Designing a minibinder against endoglucanase-1

The target is endoglucanase-1 from Aspergillus aculeatus: QQAQLCDQYATYTGGVYTINNNLWGKDAGSGSQCTTVNSASSAGTSWSTKWNWSGGENSVKSYANSGLTFNKKLVSQISQIPTTARWSYDNTGIRADVAYDLFTAADINHVTWSGDYELMIWLARYGGVQPIGSQIATATVDGQTWELWYGANGSQKTYSFVAPTPITSFQGDVNDFFKYLTQNHGFPASSQYLITLQFGTEPFTGGPATLSVSNWSASVQ

The starting design is a minibinder of 66 residues: VEDLTEEELENLLAAAAEAIKAYLEEEEPIDPDDVTAVEAVPPGGYLVEYEGELYVLYKGRVVKQK

Modelled complex:
Amino acid sequence: QQAQLCDQYATYTGGVYTINNNLWGKDAGSGSQCTTVNSASSAGTSWSTKWNWSGGENSVKSYANSGLTFNKKLVSQISQIPTTARWSYDNTGIRADVAYDLFTAADINHVTWSGDYELMIWLARYGGVQPIGSQIATATVDGQTWELWYGANGSQKTYSFVAPTPITSFQGDVNDFFKYLTQNHGFPASSQYLITLQFGTEPFTGGPATLSVSNWSASVQ
Amino acid sequence: VEDLTEEELENLLAAAAEAIKAYLEEEEPIDPDDVTAVEAVPPGGYLVEYEGELYVLYKGRVVKQK
Repeated sequence: QQAQLCDQYATYTGGVYTINNNLWGKDAGSGSQCTTVNSASSAGTSWSTKWNWSGGENSVKSYANSGLTFNKKLVSQISQIPTTARWSYDNTGIRADVAYDLFTAADINHVTWSGDYELMIWLARYGGVQPIGSQIATATVDGQTWELWYGANGSQKTYSFVAPTPITSFQGDVNDFFKYLTQNHGFPASSQYLITLQFGTEPFTGGPATLSVSNWSASVQ
Repeated sequence: VEDLTEEELENLLAAAAEAIKAYLEEEEPIDPDDVTAVEAVPPGGYLVEYEGELYVLYKGRVVKQK
């Protein structure tokens, strides 16, 4: 065990990876969450997060995550974003998702906790939780079928690819999701920088529950 | 506010104004100049103030603080 993160915004950085407890929405309900870092190095990350949340049924309480530090590039100049995610939840009677979260912006110096566009890839959802907006399509990316959801919050446009059943062992290229959006939904890849790439879980309510991430890694090439 | 460039601060306040508008379900735009940046909350959120209330801004969303 490299660290235990129990404070609201506690972090641990190992190499190009930062593990975040990130209880940003805790005031919407009651409960607690601690994130345990097992390893974070060039070989990838291993971590877990244990939580219990009640109240604020439709509000996200946290986004405990592992994030990659990388040189920001225009999406059109990215050749590939290979990634691996292996994870499990010990309690699936919860209201939560397990998802990648990426942001892009026209300004390379944009803050990294928001963007002009948000891309989420939901490997799982439990308890009927929904992404922002509404389903606008069924998409095939790399031979997998996804629900494609779209919603806007002011100037931020969010696309969410949602697996119809949980994917607990995922290997793929996130750039293929951007290519799909570019080809089918007008995503402006030549003018948007990728600025944020994270993987984690958004609990709404339930628990006690533990998400265990036995391996998460990514790179932007 | 500390360690933010002028451009970063402008982007923060614009994002906060949009998120607070959505949170409050207001019909009228919120002027970013009416939002005050208070402090960073690692790992990448920001505490802001609007009309005497505190909000944590993260991922283009806010949660009103108690």

The site on the target offers aromatic side chains, including Tyr9, Trp24, Phe103 and Trp113. Alongside them are the acids Asp27, Asp101 and Glu118, and polar residues such as Asn22, Asn153, Gln156 and Gln198. All structures and outcomes here are computed, and none has been confirmed by experiment. The starting sequence, which cannot be placed on the target with confidence, serves as the first working design, and each mutant is compared with the working design it is made from.

1. Is the R61Q mutant expected to keep, gain or lose binding to the target? It is likely to keep about the same level. In the binder's fourth strand, Gln61 lies against target Asn153 and hydrogen bonds to it, as two amides readily do. The original arginine has no reliable placement for comparison, and the new contact brings no clear benefit, so Arg61 stays.

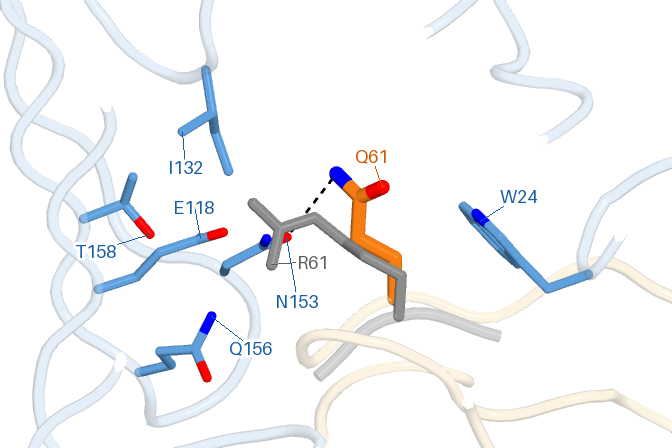
Close-up of R61Q with target Trp24, Glu118 and Asn153, showing the old side chain in gray, the new one in orange and target residues in blue. In every panel, a dashed line is a polar contact in that particular model; the text goes by what most predictions agree on, which may be fewer bonds.

2. What verdict describes the predicted effect of R61Y on binding? None. The tyrosine ring rests against target Trp24, Ile132 and Asn153, a reasonable setting for a group that is both aromatic and polar. Since neither replacement helps appreciably, position 61 may not be what limits the starting design, which is retained.

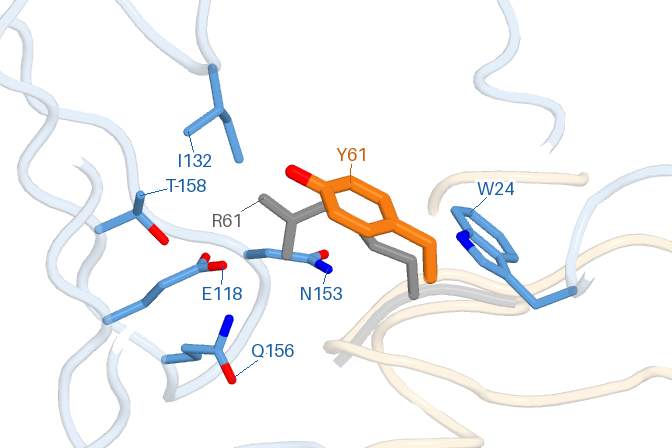
Close-up of R61Y with target Trp24, Ile132 and Asn153.

3. Does G44D make this a better binder? No, it is predicted to be much the same. The mutation puts an acid in place of a flexible glycine in the binder's second strand. Neither version settles convincingly on the target, leaving no contacts to interpret, and Gly44 is kept.

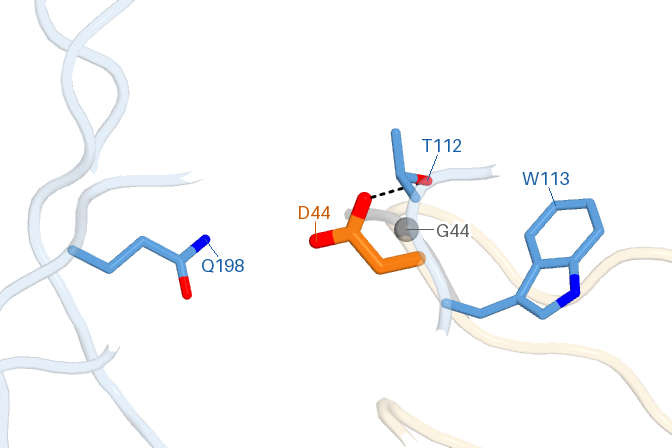
Close-up of G44D with target Thr112, Trp113 and Gln198.

4. What happens to binding when the binder carries V41L? It is predicted to improve. The binder now takes a defined position, with Leu41 in its first strand just grazing target Tyr9. So light a contact hardly explains the gain, though the longer hydrophobic side chain may help seat the binder indirectly. This mutant becomes the working design.

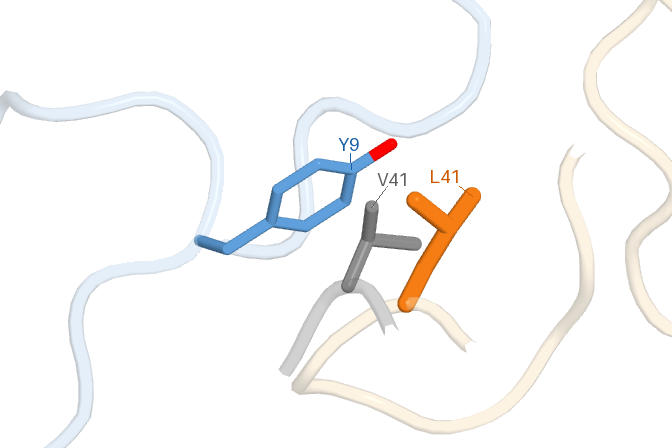
Close-up of V41L with target Tyr9.

5. Would Y46I be a step backward? No, it is modelled as a step forward. Both tyrosine and isoleucine at this second-strand position lean on target Trp113, but after the mutation binder Tyr58 reaches that tryptophan too. Meanwhile binder Pro42, Pro43 and Val56 lose their respective contacts with target Tyr9, Asn22 and Trp24. The smaller side chain plausibly makes room for an aromatic pairing that outweighs those losses. Y46I joins V41L in the working design.

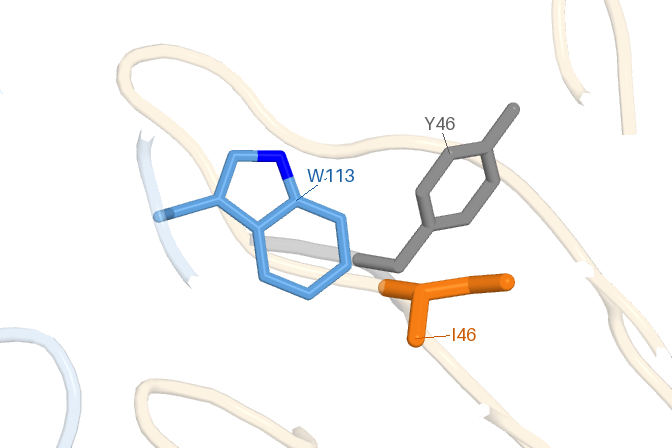
Close-up of Y46I with target Trp113.

6. What is the verdict on E18S? Unfavorable, with weaker binding predicted. Glu18, in the binder's first helix, hydrogen bonds to the backbone of target Gly154. The shorter serine instead touches and hydrogen bonds to target Asn153, while binder Glu8 meets target His110 and binder Asn11 bonds to target Ser155. These additions apparently cannot replace what glutamate's reach and charge provide, so Glu18 stays.

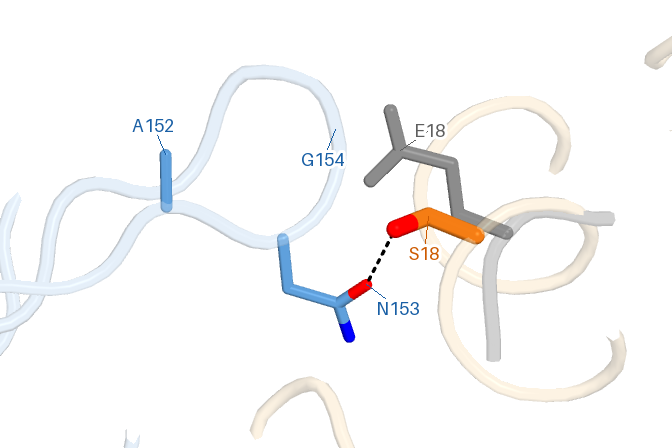
Close-up of E18S with target Ala152, Asn153 and Gly154.

7. Should we expect the Q65I mutant to keep, gain or lose binding? It is expected to gain. In the binder's terminal loop, glutamine's hydrogen bond to target Asp27 gives way to isoleucine resting against the same residue. Binder Pro42 and Val56 recover their contacts with target Tyr9 and Trp24, and binder Tyr58 meets target Asn22. In exchange, binder Ile46 eases off target Trp113, binder Val63 leaves target Gly25, and binder Lys66 loses a backbone hydrogen bond to Asp27. Isoleucine has no special attraction to an acid, so the benefit may come from this wider reseating. Q65I is carried forward with V41L and Y46I.

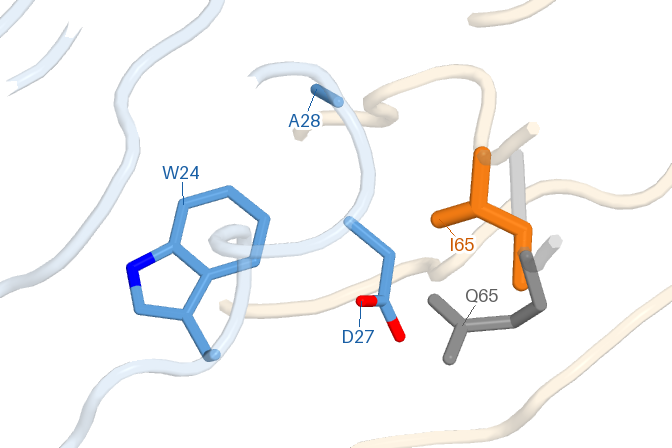
Close-up of Q65I with target Trp24, Asp27 and Ala28.

8. What does V63Y bring to predicted binding? Decline, and a steep one. Val63, in the binder's fourth strand, nestles among target Trp24, Ala28 and Ser59. With tyrosine there, the binder can no longer be placed reliably. A space that suits a small branched side chain is probably too tight for the ring, and the valine is kept.

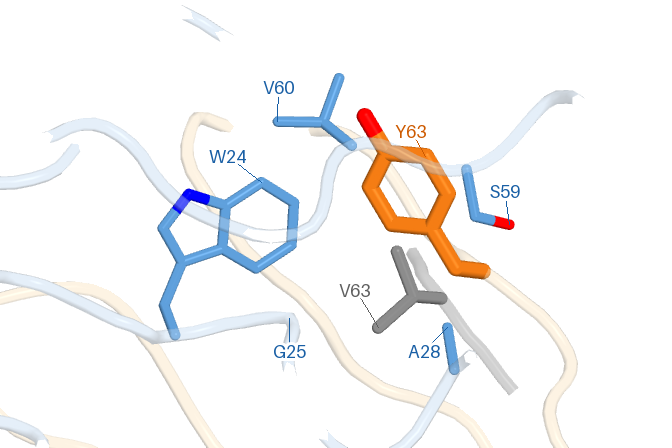
Close-up of V63Y with target Trp24, Ala28 and Ser59.

9. Does P43N make a better binder? No, the prediction is that it is probably a worse one. Asparagine in this binder loop keeps proline's contact with target Tyr9 and adds a hydrogen bond to target Asn22. The backbone of binder Gly44 also bonds to target Trp113, and binder Ile65 reaches target Ala28. However, binder Leu12 and Tyr58 come away from Trp113, and binder Glu18 loses its bond to target Gly154. Proline's rigidity may hold the more useful arrangement, and it stays.

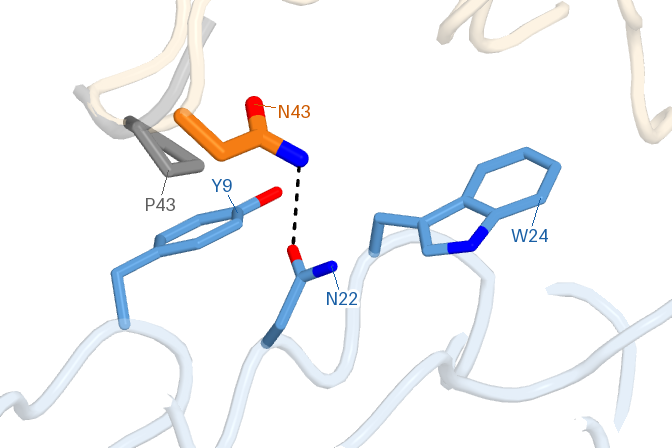
Close-up of P43N with target Tyr9, Asn22 and Trp24.

10. What becomes of binding with L57Y? It is predicted to deteriorate sharply. Leu57, in the binder's third strand, only brushes target Trp113, and tyrosine makes similarly faint contact with target Ser114, so the local contacts explain little. Elsewhere, binder Leu12 and Val56 lose hold of target Trp113 and Trp24, and binder Glu18 shifts from target Gly154 to Ser155. The larger ring may disturb how the binder presents its hydrophobic surface. Leu57 is retained.

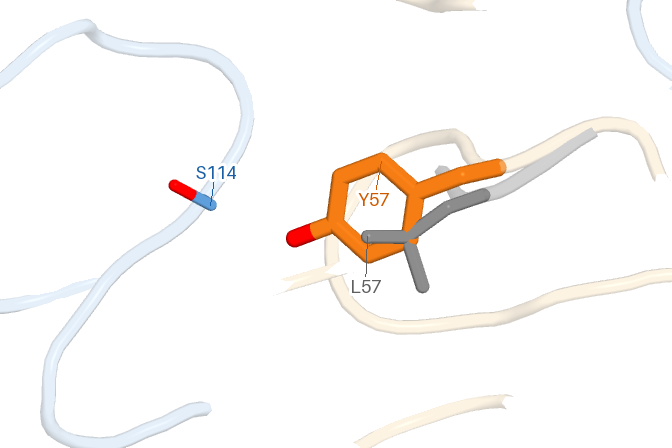
Close-up of L57Y with target Ser114.

11. Would Y58I set the binder back? Yes, modelled binding worsens greatly. Tyr58, in the binder's third strand, lies against target Asn22, Trp24 and Trp113 and hydrogen bonds to the asparagine. The isoleucine mutant has no dependable position on the target. Hydrophobicity alone seems insufficient where tyrosine supplies both a flat ring and a hydroxyl, so Tyr58 stays.

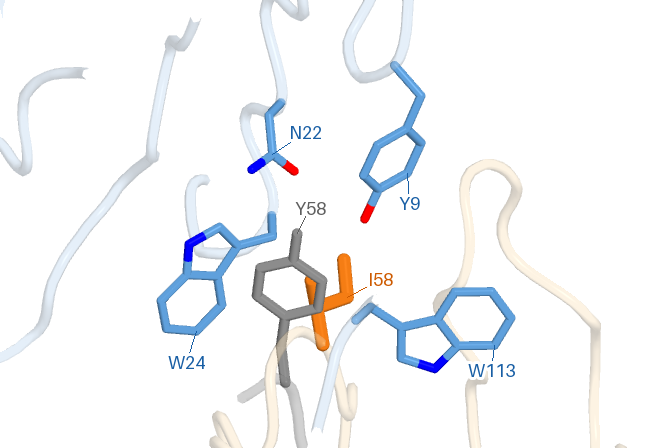
Close-up of Y58I with target Tyr9, Asn22, Trp24 and Trp113.

12. What is the verdict on K64L? Indifferent, with no real change in predicted binding. Lysine at this fourth-strand position skims target Asp27 and Ala28, while leucine skims target Ala28 and Ser59. Binder Glu18 moves its bond from the backbone of target Gly154 to that of Ser155, and binder Arg61 meets target Asn153. Binder Gly60 and Lys66 lose backbone bonds to target Asn153 and Asp27. Position 64 appears peripheral enough to tolerate either side chain, and the working design is unchanged.

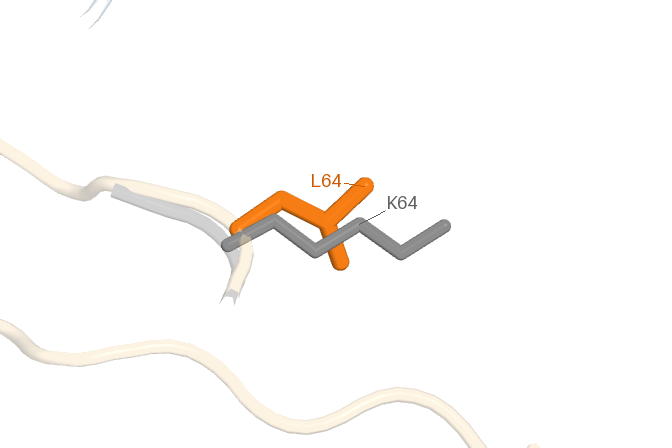
Close-up of K64L, with no target residue near enough to be drawn.

13. Is the K59T mutant likely to keep, gain or lose binding? It is expected to lose a great deal. From a binder loop, Lys59 forms a salt bridge with target Asp101, lies along target Phe103 and hydrogen bonds to target Gln198. Threonine preserves the Phe103 contact and the backbone bonds to target Trp113 and Gln156, but loses Asp101 and Gln198. Binder Leu12, Glu18 and Lys66 also lose contacts with target Trp113, Gly154 and Ser30, although binder Glu2 picks up target Val111 and Thr112. A long, positively charged side chain seems important for reaching the acid, and Lys59 is kept.

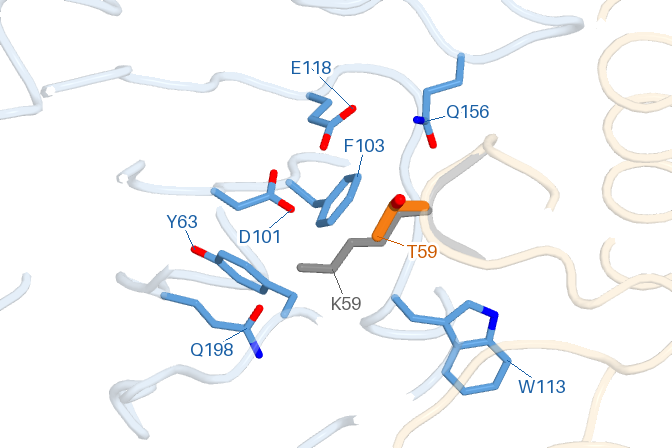
Close-up of K59T with target Asp101, Phe103, Trp113 and Gln198.

14. Which word sums up the computed effect of I46W on binding? Decline, by a wide margin. Ile46 in the binder's second strand now makes only glancing contact with target Trp113, and tryptophan leaves the binder without a trustworthy placement. Together with the earlier advantage of isoleucine over tyrosine, this suggests that bulky rings crowd the position. Ile46 stays.

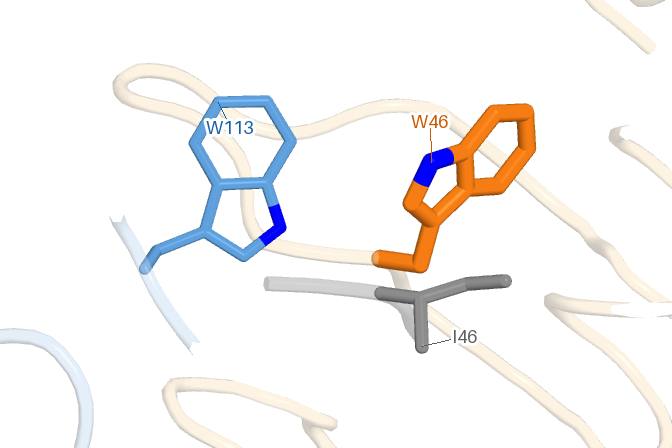
Close-up of I46W with target Trp113.

15. Does I65Y make this a better binder? No, it is predicted to be a worse one. Either loop residue rests against target Asp27. With tyrosine, binder Ile46, Val63 and Lys66 gain contacts with target Trp113, Gly25 and Asp27, while binder Pro42, Val56 and Tyr58 lose theirs with target Tyr9, Trp24 and Asn22. This largely reverses the shift seen with Q65I, supporting the idea that position 65 influences how the whole binder sits. Ile65 is retained.

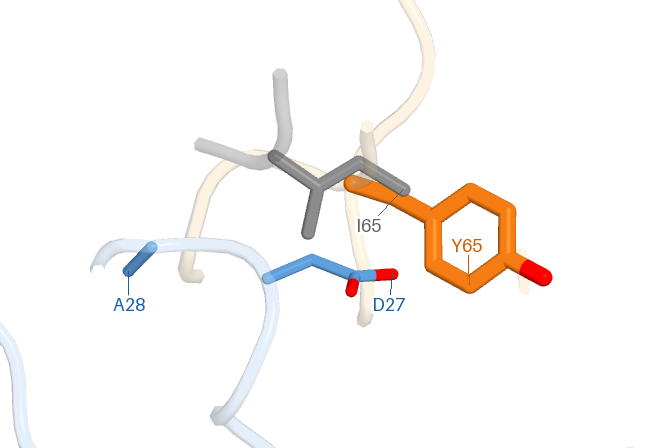
Close-up of I65Y with target Asp27 and Ala28.

The best design overall carries V41L, Y46I and Q65I: VEDLTEEELENLLAAAAEAIKAYLEEEEPIDPDDVTAVEALPPGGILVEYEGELYVLYKGRVVKIK

It is predicted to bind far better than the starting design, with moderate confidence in the modelled interface.

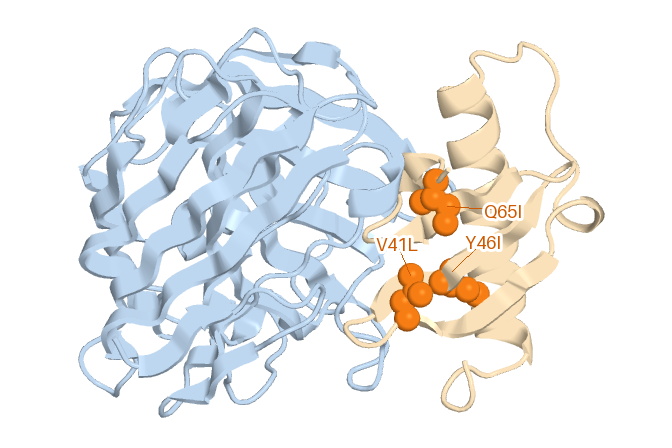
The whole final complex, with the target in pale blue, the binder in pale orange and the side chains changed by V41L, Y46I and Q65I as orange spheres.

Against this target, the predictions favor an interface built around binder positions 58 and 59. They prefer a ring with a hydroxyl at 58, facing target Asn22, Trp24 and Trp113, and a long positive side chain at 59 to reach target Asp101. Nonpolar contacts support this core, with binder Val56 and Val63 on target Trp24, binder Leu12 on target Trp113, and binder Pro42 and Pro43 on target Tyr9. Glutamate is preferred to serine at binder position 18, where it reaches the backbone of target Gly154. Binder Arg61 forms a salt bridge with target Glu118, though its value in the final design is untested.

The predictions also favor aliphatic side chains where direct contact is modest: leucine at binder positions 41 and 57, and isoleucine at 46 and 65. Position 64 accepts either lysine or leucine. They disfavor bulky aromatics at 46, 57, 63 and 65, the smaller replacements tried at 18, 58 and 59, and probably the exchange of Pro43 for asparagine, even though it adds hydrogen bonding.